Designing a minibinder against the protease Prp

The target was ribosomal processing cysteine protease Prp from the Terrabacteria group.

Target sequence: MTKAVFRKKEGLYINFEVNGHASYADSGNDIVCAGISTAVIMSINLLDKLIPDLFEVIQDDAVGYICLKNIEYSKMSTYDISIVTKIIDNLIETLESIQANYQNHLKVKIEN

Starting binder and first template: QSDSDDDEDVIVEALVKMVAALFKDLSPEEVEIIKRLFRAYLERKDGNFPRAIAEAAAELQAILVEALKKRLR

In silico complex, binder last:
Amino acid sequence: MTKAVFRKKEGLYINFEVNGHASYADSGNDIVCAGISTAVIMSINLLDKLIPDLFEVIQDDAVGYICLKNIEYSKMSTYDISIVTKIIDNLIETLESIQANYQNHLKVKIEN
Amino acid sequence: QSDSDDDEDVIVEALVKMVAALFKDLSPEEVEIIKRLFRAYLERKDGNFPRAIAEAAAELQAILVEALKKRLR
Repeated sequence: MTKAVFRKKEGLYINFEVNGHASYADSGNDIVCAGISTAVIMSINLLDKLIPDLFEVIQDDAVGYICLKNIEYSKMSTYDISIVTKIIDNLIETLESIQANYQNHLKVKIEN
Repeated sequence: QSDSDDDEDVIVEALVKMVAALFKDLSPEEVEIIKRLFRAYLERKDGNFPRAIAEAAAELQAILVEALKKRLR
């Protein structure tokens, strides 16, 4: 079971965490975990290209954990903020579409 | 759901939709290239799925960054 939690306050994403996507070779649904990880890692890589050095990533592949936090909105233009929001909204939408087909493998939660 | 080719198709479609939502005006040819890249990386079973995913993300990143610079507006 992979859990993805997105925390939002006053229209801005504060952080998100994806936990429990560690893959074992004998998992029957490794492709689903691979897809989740691909979506998350690609989104983080896009954010790193857009706002380099303006957020932190904590990653522990041994336990299947990745977290993006401490987004420095005060150093971003209004345009950069809108693009960050679009990227994270798009990631959530992608994970929700995977959850719809694999409810026992993925739970997506948005906390305010 | 099963661990058949149907699972791969569902995942590839989700990832392609994610890219298409970020990059406006992708041609059908560009969509097919992206779909083939996702399939190739997801089908790599070299005994390390997390590493294969990281490699797929890195290779796709260059394509996406160039398209992103041109199409996020």

All structures and binding effects described here were computed, and none was measured in a laboratory.

1. Compared with the template, the binder carrying Q61E showed about the same predicted affinity. Gln61, on binder helix 3, had hydrogen-bonded to target Asn45 and lain against target Lys49. Glutamate formed a salt bridge with that lysine but let go of the asparagine, probably an even trade. The template was kept.

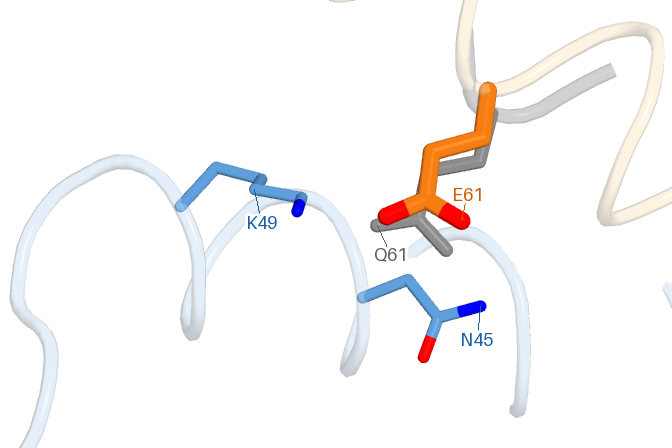
Q61E, with the old side chain in gray, the new one in orange, and target Asn45 and Lys49 in blue. In every panel, a dashed line is a polar contact in that particular model; a bond that most other predictions lack is treated as absent in the text.

2. Of the template and the A14W+I53Y+L60F+Q61Y variant, the better predicted binder was by far the template, which stayed. Binder Ala14 had rested on target Ile98, Ile53 on target Ala34, Ser37, Thr38 and Ile41, and Leu60 on target Met42. The variant could not be placed reliably. Four new aromatic side chains may have overfilled the interface, though none was tested alone.

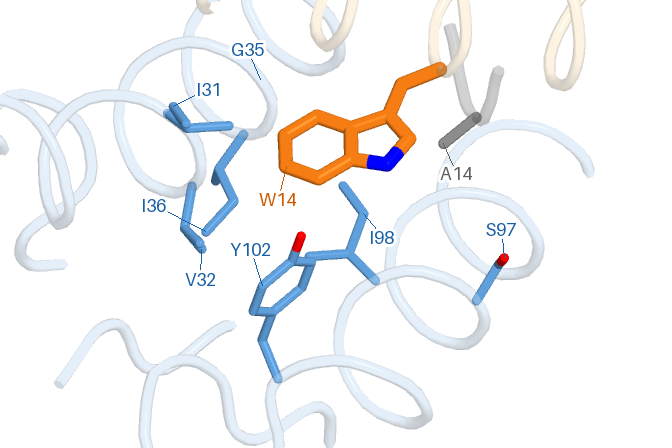
A14W among target Ile31, Val32, Gly35, Ile98 and Tyr102.

3. The modelled effect of S4D+A21P on binding was negative, and both mutations were dropped. On binder helix 1, Ser4 had made no lasting contact and Ala21 had only grazed target Asn90. The variant's binding mode was uncertain. Proline lacks the amide hydrogen that helical hydrogen bonding needs, so backbone distortion was a plausible cause.

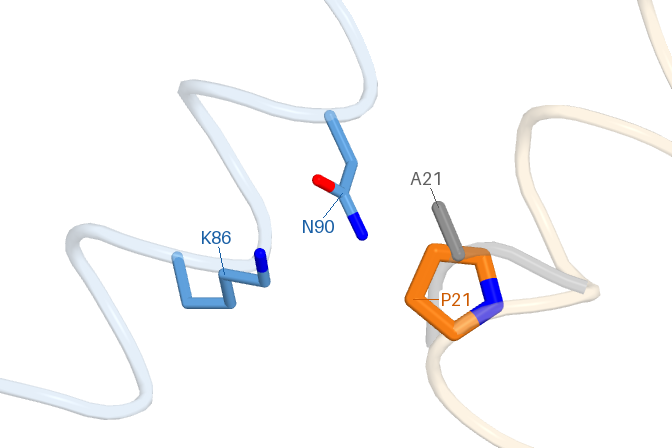
A21P beside target Lys86 and Asn90.

4. Relative to the template, the binder carrying L22R showed a large loss of predicted affinity and was discarded. Leu22, on binder helix 1, had sat against target Ile87 and Asn90, whereas arginine gave no dependable docked structure. A long, charged side chain probably fitted poorly against this partly hydrophobic surface.

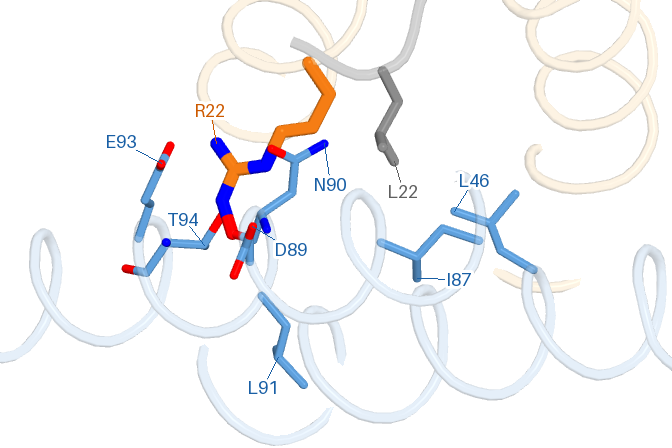
L22R with target Leu46, Ile87, Asn90 and Leu91.

5. Between the template and the L15I+L42I variant, neither was predicted to bind better, so the template stood. Binder residue 15 kept target Thr38 but lost Ala39, and binder residue 42 lost target Ile31 and Ala34. The binder shifted, bringing its Asp7 and Phe49 onto target Ile31, which may have offset the losses.

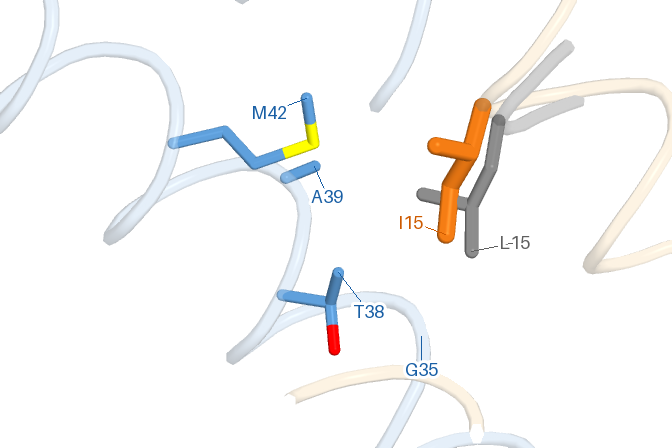
L15I near target Gly35, Thr38, Ala39 and Met42.

6. The computed effect of F49P on binding was positive, and this variant became the template. Phe49, on binder helix 3, had touched target Asp30 and Ala34, while proline made no persistent contact. The gains came elsewhere: binder Tyr41 met and hydrogen-bonded to target Thr38, and binder Ala54 reached target Ile41. Removing the ring may have let the helices settle differently, and proline is often tolerated near the start of a helix.

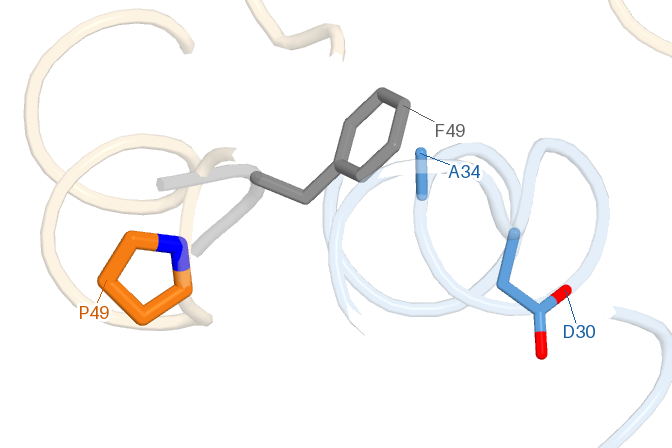
F49P next to target Asp30 and Ala34.

7. Against the new template, the binder carrying L72F showed lower predicted affinity and was set aside. Leu72, on binder helix 3, had by now been resting on target Leu46 and Leu50, but phenylalanine only brushed target Ile83. The ring apparently could not replace that leucine packing in this orientation, despite new contacts elsewhere with target Met42 and Tyr102.

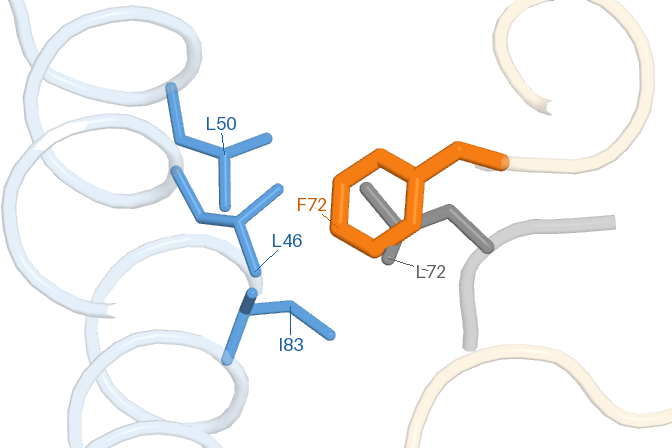
L72F with target Leu46, Leu50 and Ile83.

8. Of the template and the A14L+L15F+D46E+A58Y variant, the template was predicted to bind far better and was retained. Binder Ala14 had contacted target Ile98, and binder Leu15 target Thr38 and Ala39, while the other two positions hardly reached the target. No reliable complex emerged. Every mutation added bulk, so crowding was again a reasonable guess.

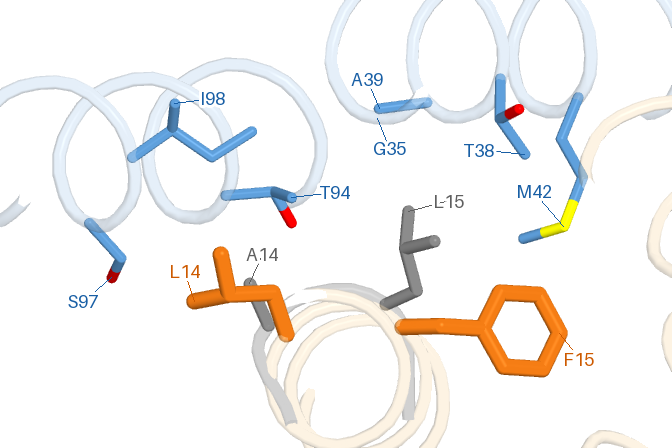
L15F and A14L with target Thr38, Ala39, Met42 and Ile98.

9. The predicted effect of I53L+Q61E+K69R+L72F on binding was strongly positive, and all four mutations entered the template. The binder shifted. Its Leu53 met target Ile31, Ala34 and Thr38, where isoleucine had met Ala34 and Ser37. Binder Glu61 hydrogen-bonded to target Asn45, Arg69 reached target Leu50, and Phe72 nestled among target Tyr79, Ser82, Ile83 and Lys86, although binder Tyr41 left target Thr38. Earlier, Q61E alone had been neutral and L72F alone harmful, so the new orientation may have given the ring a site it previously lacked.

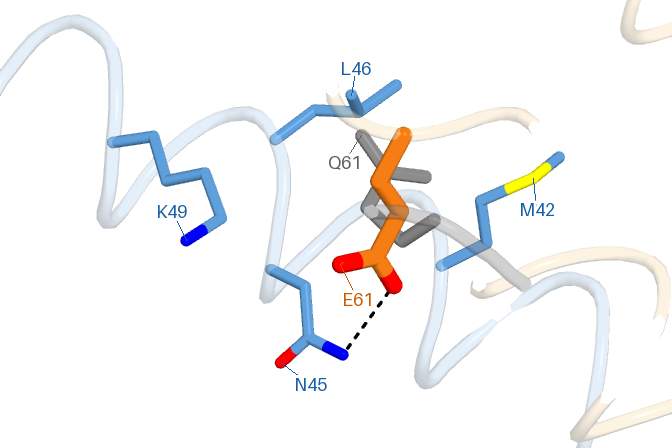
Q61E with target Met42, Asn45, Leu46 and Lys49.

10. Compared with that template, the binder carrying A21G showed a large drop in computed affinity and was rejected. The backbone hydrogen bond from binder residue 21 to target Lys86 survived, but binder helix 3 lost contacts: Val65 with target Leu50, Leu68 with target Ile87, and Phe72 with target Ser82. The cost seemed to lie in how this template sat on the target.

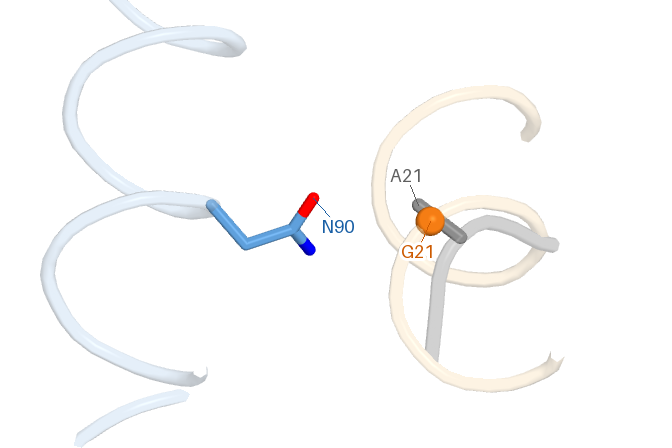
A21G beside target Asn90.

11. Between the template and the M18N+R71T variant, the better modelled binder was the template by a wide margin, and it stayed. Binder Met18 had reached target Ala39, Met42, Leu91 and Thr94. Asparagine hydrogen-bonded to Thr94 but lost Ala39 and Leu91, and the binder moved. R71T removed a positive charge near target Lys86, which should ease repulsion, so the short polar residue in a largely hydrophobic pocket was the likelier culprit.

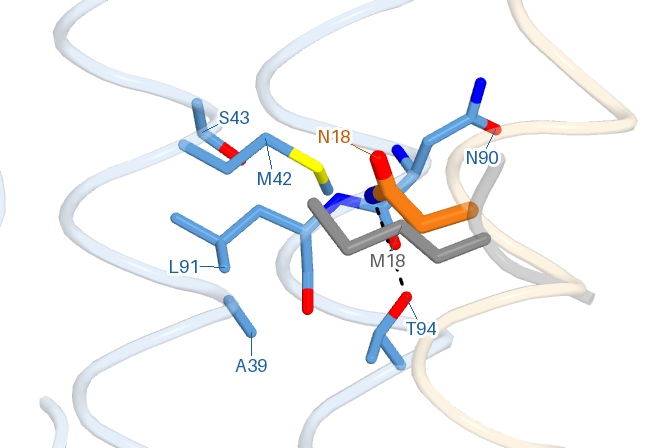
M18N among target Ala39, Met42, Leu91 and Thr94.

12. The modelled effect of P50A+L64I on binding was positive, and both mutations were carried forward. Binder residue 50 traded target Gly28 for Tyr24 while keeping Ala34, and binder residue 64 stayed on target Leu46. Binder Glu61 gained target Met42, Leu46 and a salt bridge to Lys49, while binder Asp7 lost target Tyr24. Helix 3 perhaps seated more closely, though neither mutation could be credited alone.

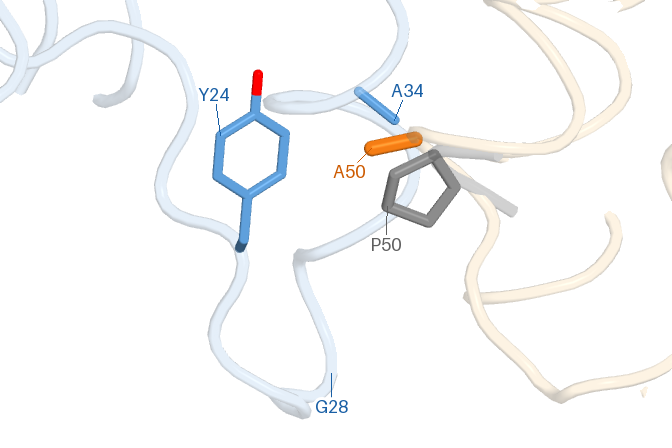
P50A with target Tyr24, Gly28 and Ala34.

13. Relative to the updated template, the binder carrying V10K+G47H showed essentially unchanged predicted affinity and was not adopted. Binder Lys10 lay against target Asn101 and Tyr102 as valine had, presumably using its hydrocarbon stem. Binder loop residue 47 made no lasting contact in either form.

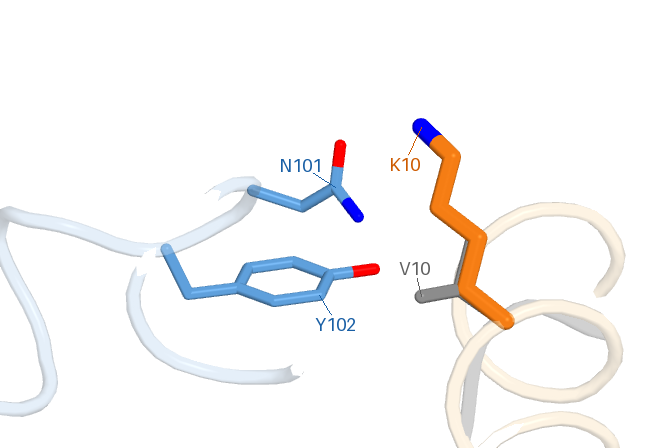
V10K against target Asn101 and Tyr102.

14. Of the template and the E8I+V12I+M18G+R73Q variant, the template was the better predicted binder and remained. Binder Gly18 kept the backbone hydrogen bond to target Asn90 but had no side chain for the pocket methionine had filled. That vacancy probably outweighed the new contact between binder Ile8 and target Ile31. Binder Ile12 and Gln73 did not engage the target.

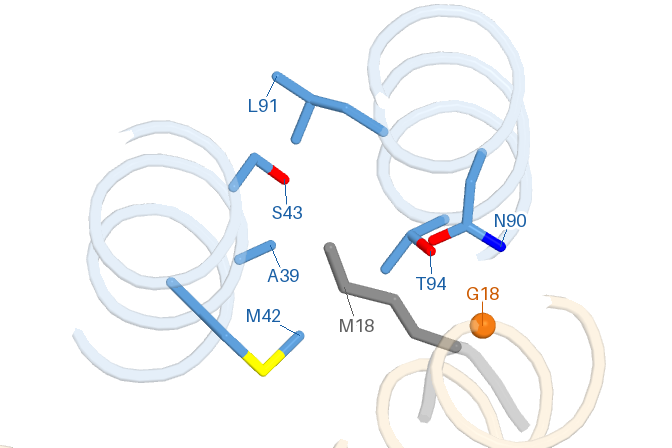
M18G with target Ala39, Met42, Asn90, Leu91 and Thr94.

15. The computed effect of A21G on binding, tried on the current template, was neutral, and alanine was kept. As in variant 10, the backbone bond to target Lys86 persisted and binder Leu22 gained target Ile87. This time helix 3 held its contacts, suggesting that the earlier penalty depended on the surrounding sequence.

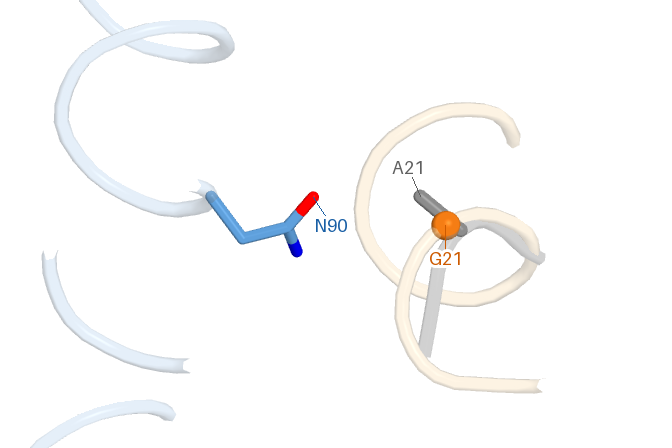
A21G next to target Asn90.

16. In comparison with the template, the binder carrying E8G+M18F+P49A+L53I showed a large loss of predicted affinity and was dropped. Binder Phe18 lost target Ala39 and added packing against target Ser43 and Asn90, while the other three positions kept their partners. The contacts did not explain so large a loss, although a rigid ring might suit the pocket less well than flexible methionine.

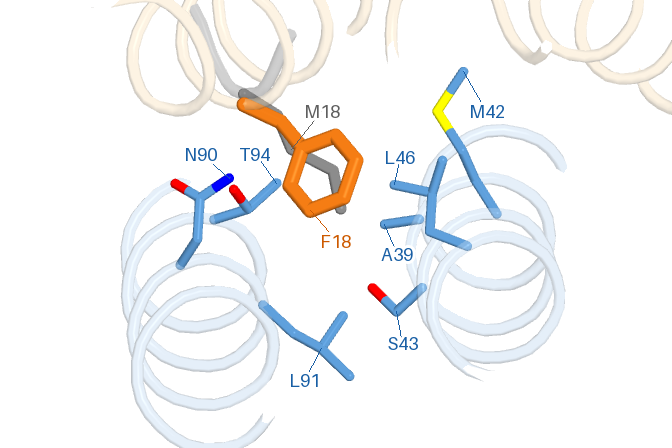
M18F among target Ala39, Met42, Ser43, Asn90 and Leu91.

17. Between the template and the F23M+A54G variant, neither came out ahead in predicted binding, so the template stood. Binder loop residue 23 stayed off the interface, and binder residue 54 only skimmed target Thr38 before and after. Both were probably too peripheral for these mutations to matter.

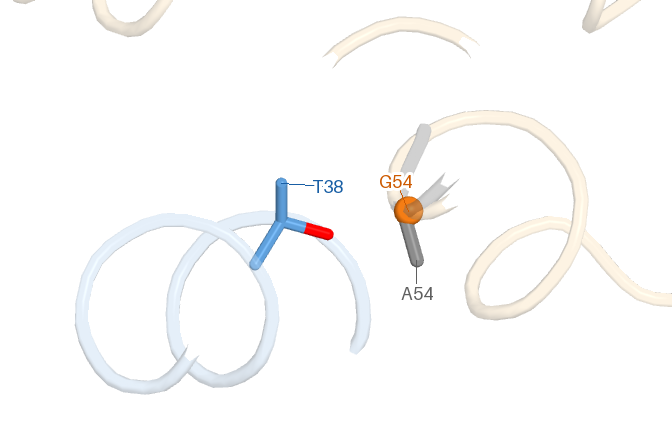
A54G near target Thr38.

The best design overall was variant 12, which carried F49P+P50A+I53L+Q61E+L64I+K69R+L72F and was predicted to bind far better than the starting binder.

Final sequence: QSDSDDDEDVIVEALVKMVAALFKDLSPEEVEIIKRLFRAYLERKDGNPARALAEAAAELEAIIVEALRKRFR

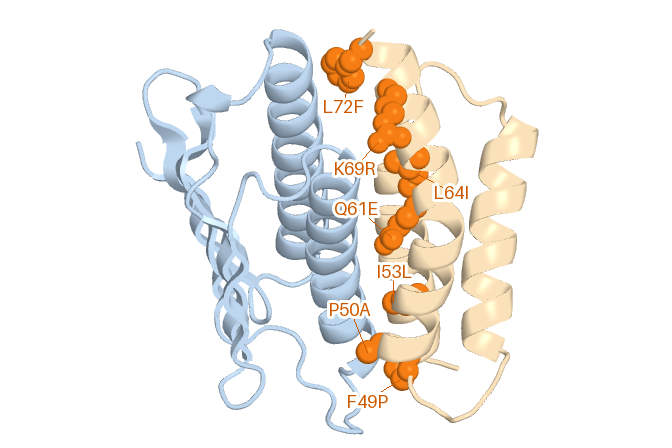
The whole final complex, with the target pale blue, the binder pale orange, and side chains that differ from the start as orange spheres.

The predictions favored a mostly hydrophobic face built from binder helices 1 and 3. On helix 1, that meant keeping flexible Met18 in the pocket of target Ala39, Met42, Leu91 and Thr94, small Ala14 against target Ile98, an aliphatic residue 15 on target Thr38, and Leu22 beside target Asn90. Every variant that replaced binder Ala14 or Met18 fared worse, though each carried other mutations too.

On helix 3, the favored combination placed binder Pro49, Ala50 and Leu53 over the patch around target Ile31 and Ala34, and acidic Glu61 between target Asn45 and Lys49. Binder Ile64, Val65, Leu68 and Arg69 covered target Leu46 and Leu50. Aromatic Phe72 sat by target Tyr79 and Ile83, but was favored only alongside other helix 3 mutations. The predictions argued against several bulky additions at once, arginine at binder position 22, and probably proline at 21 or a tiny, polar or aromatic residue at 18.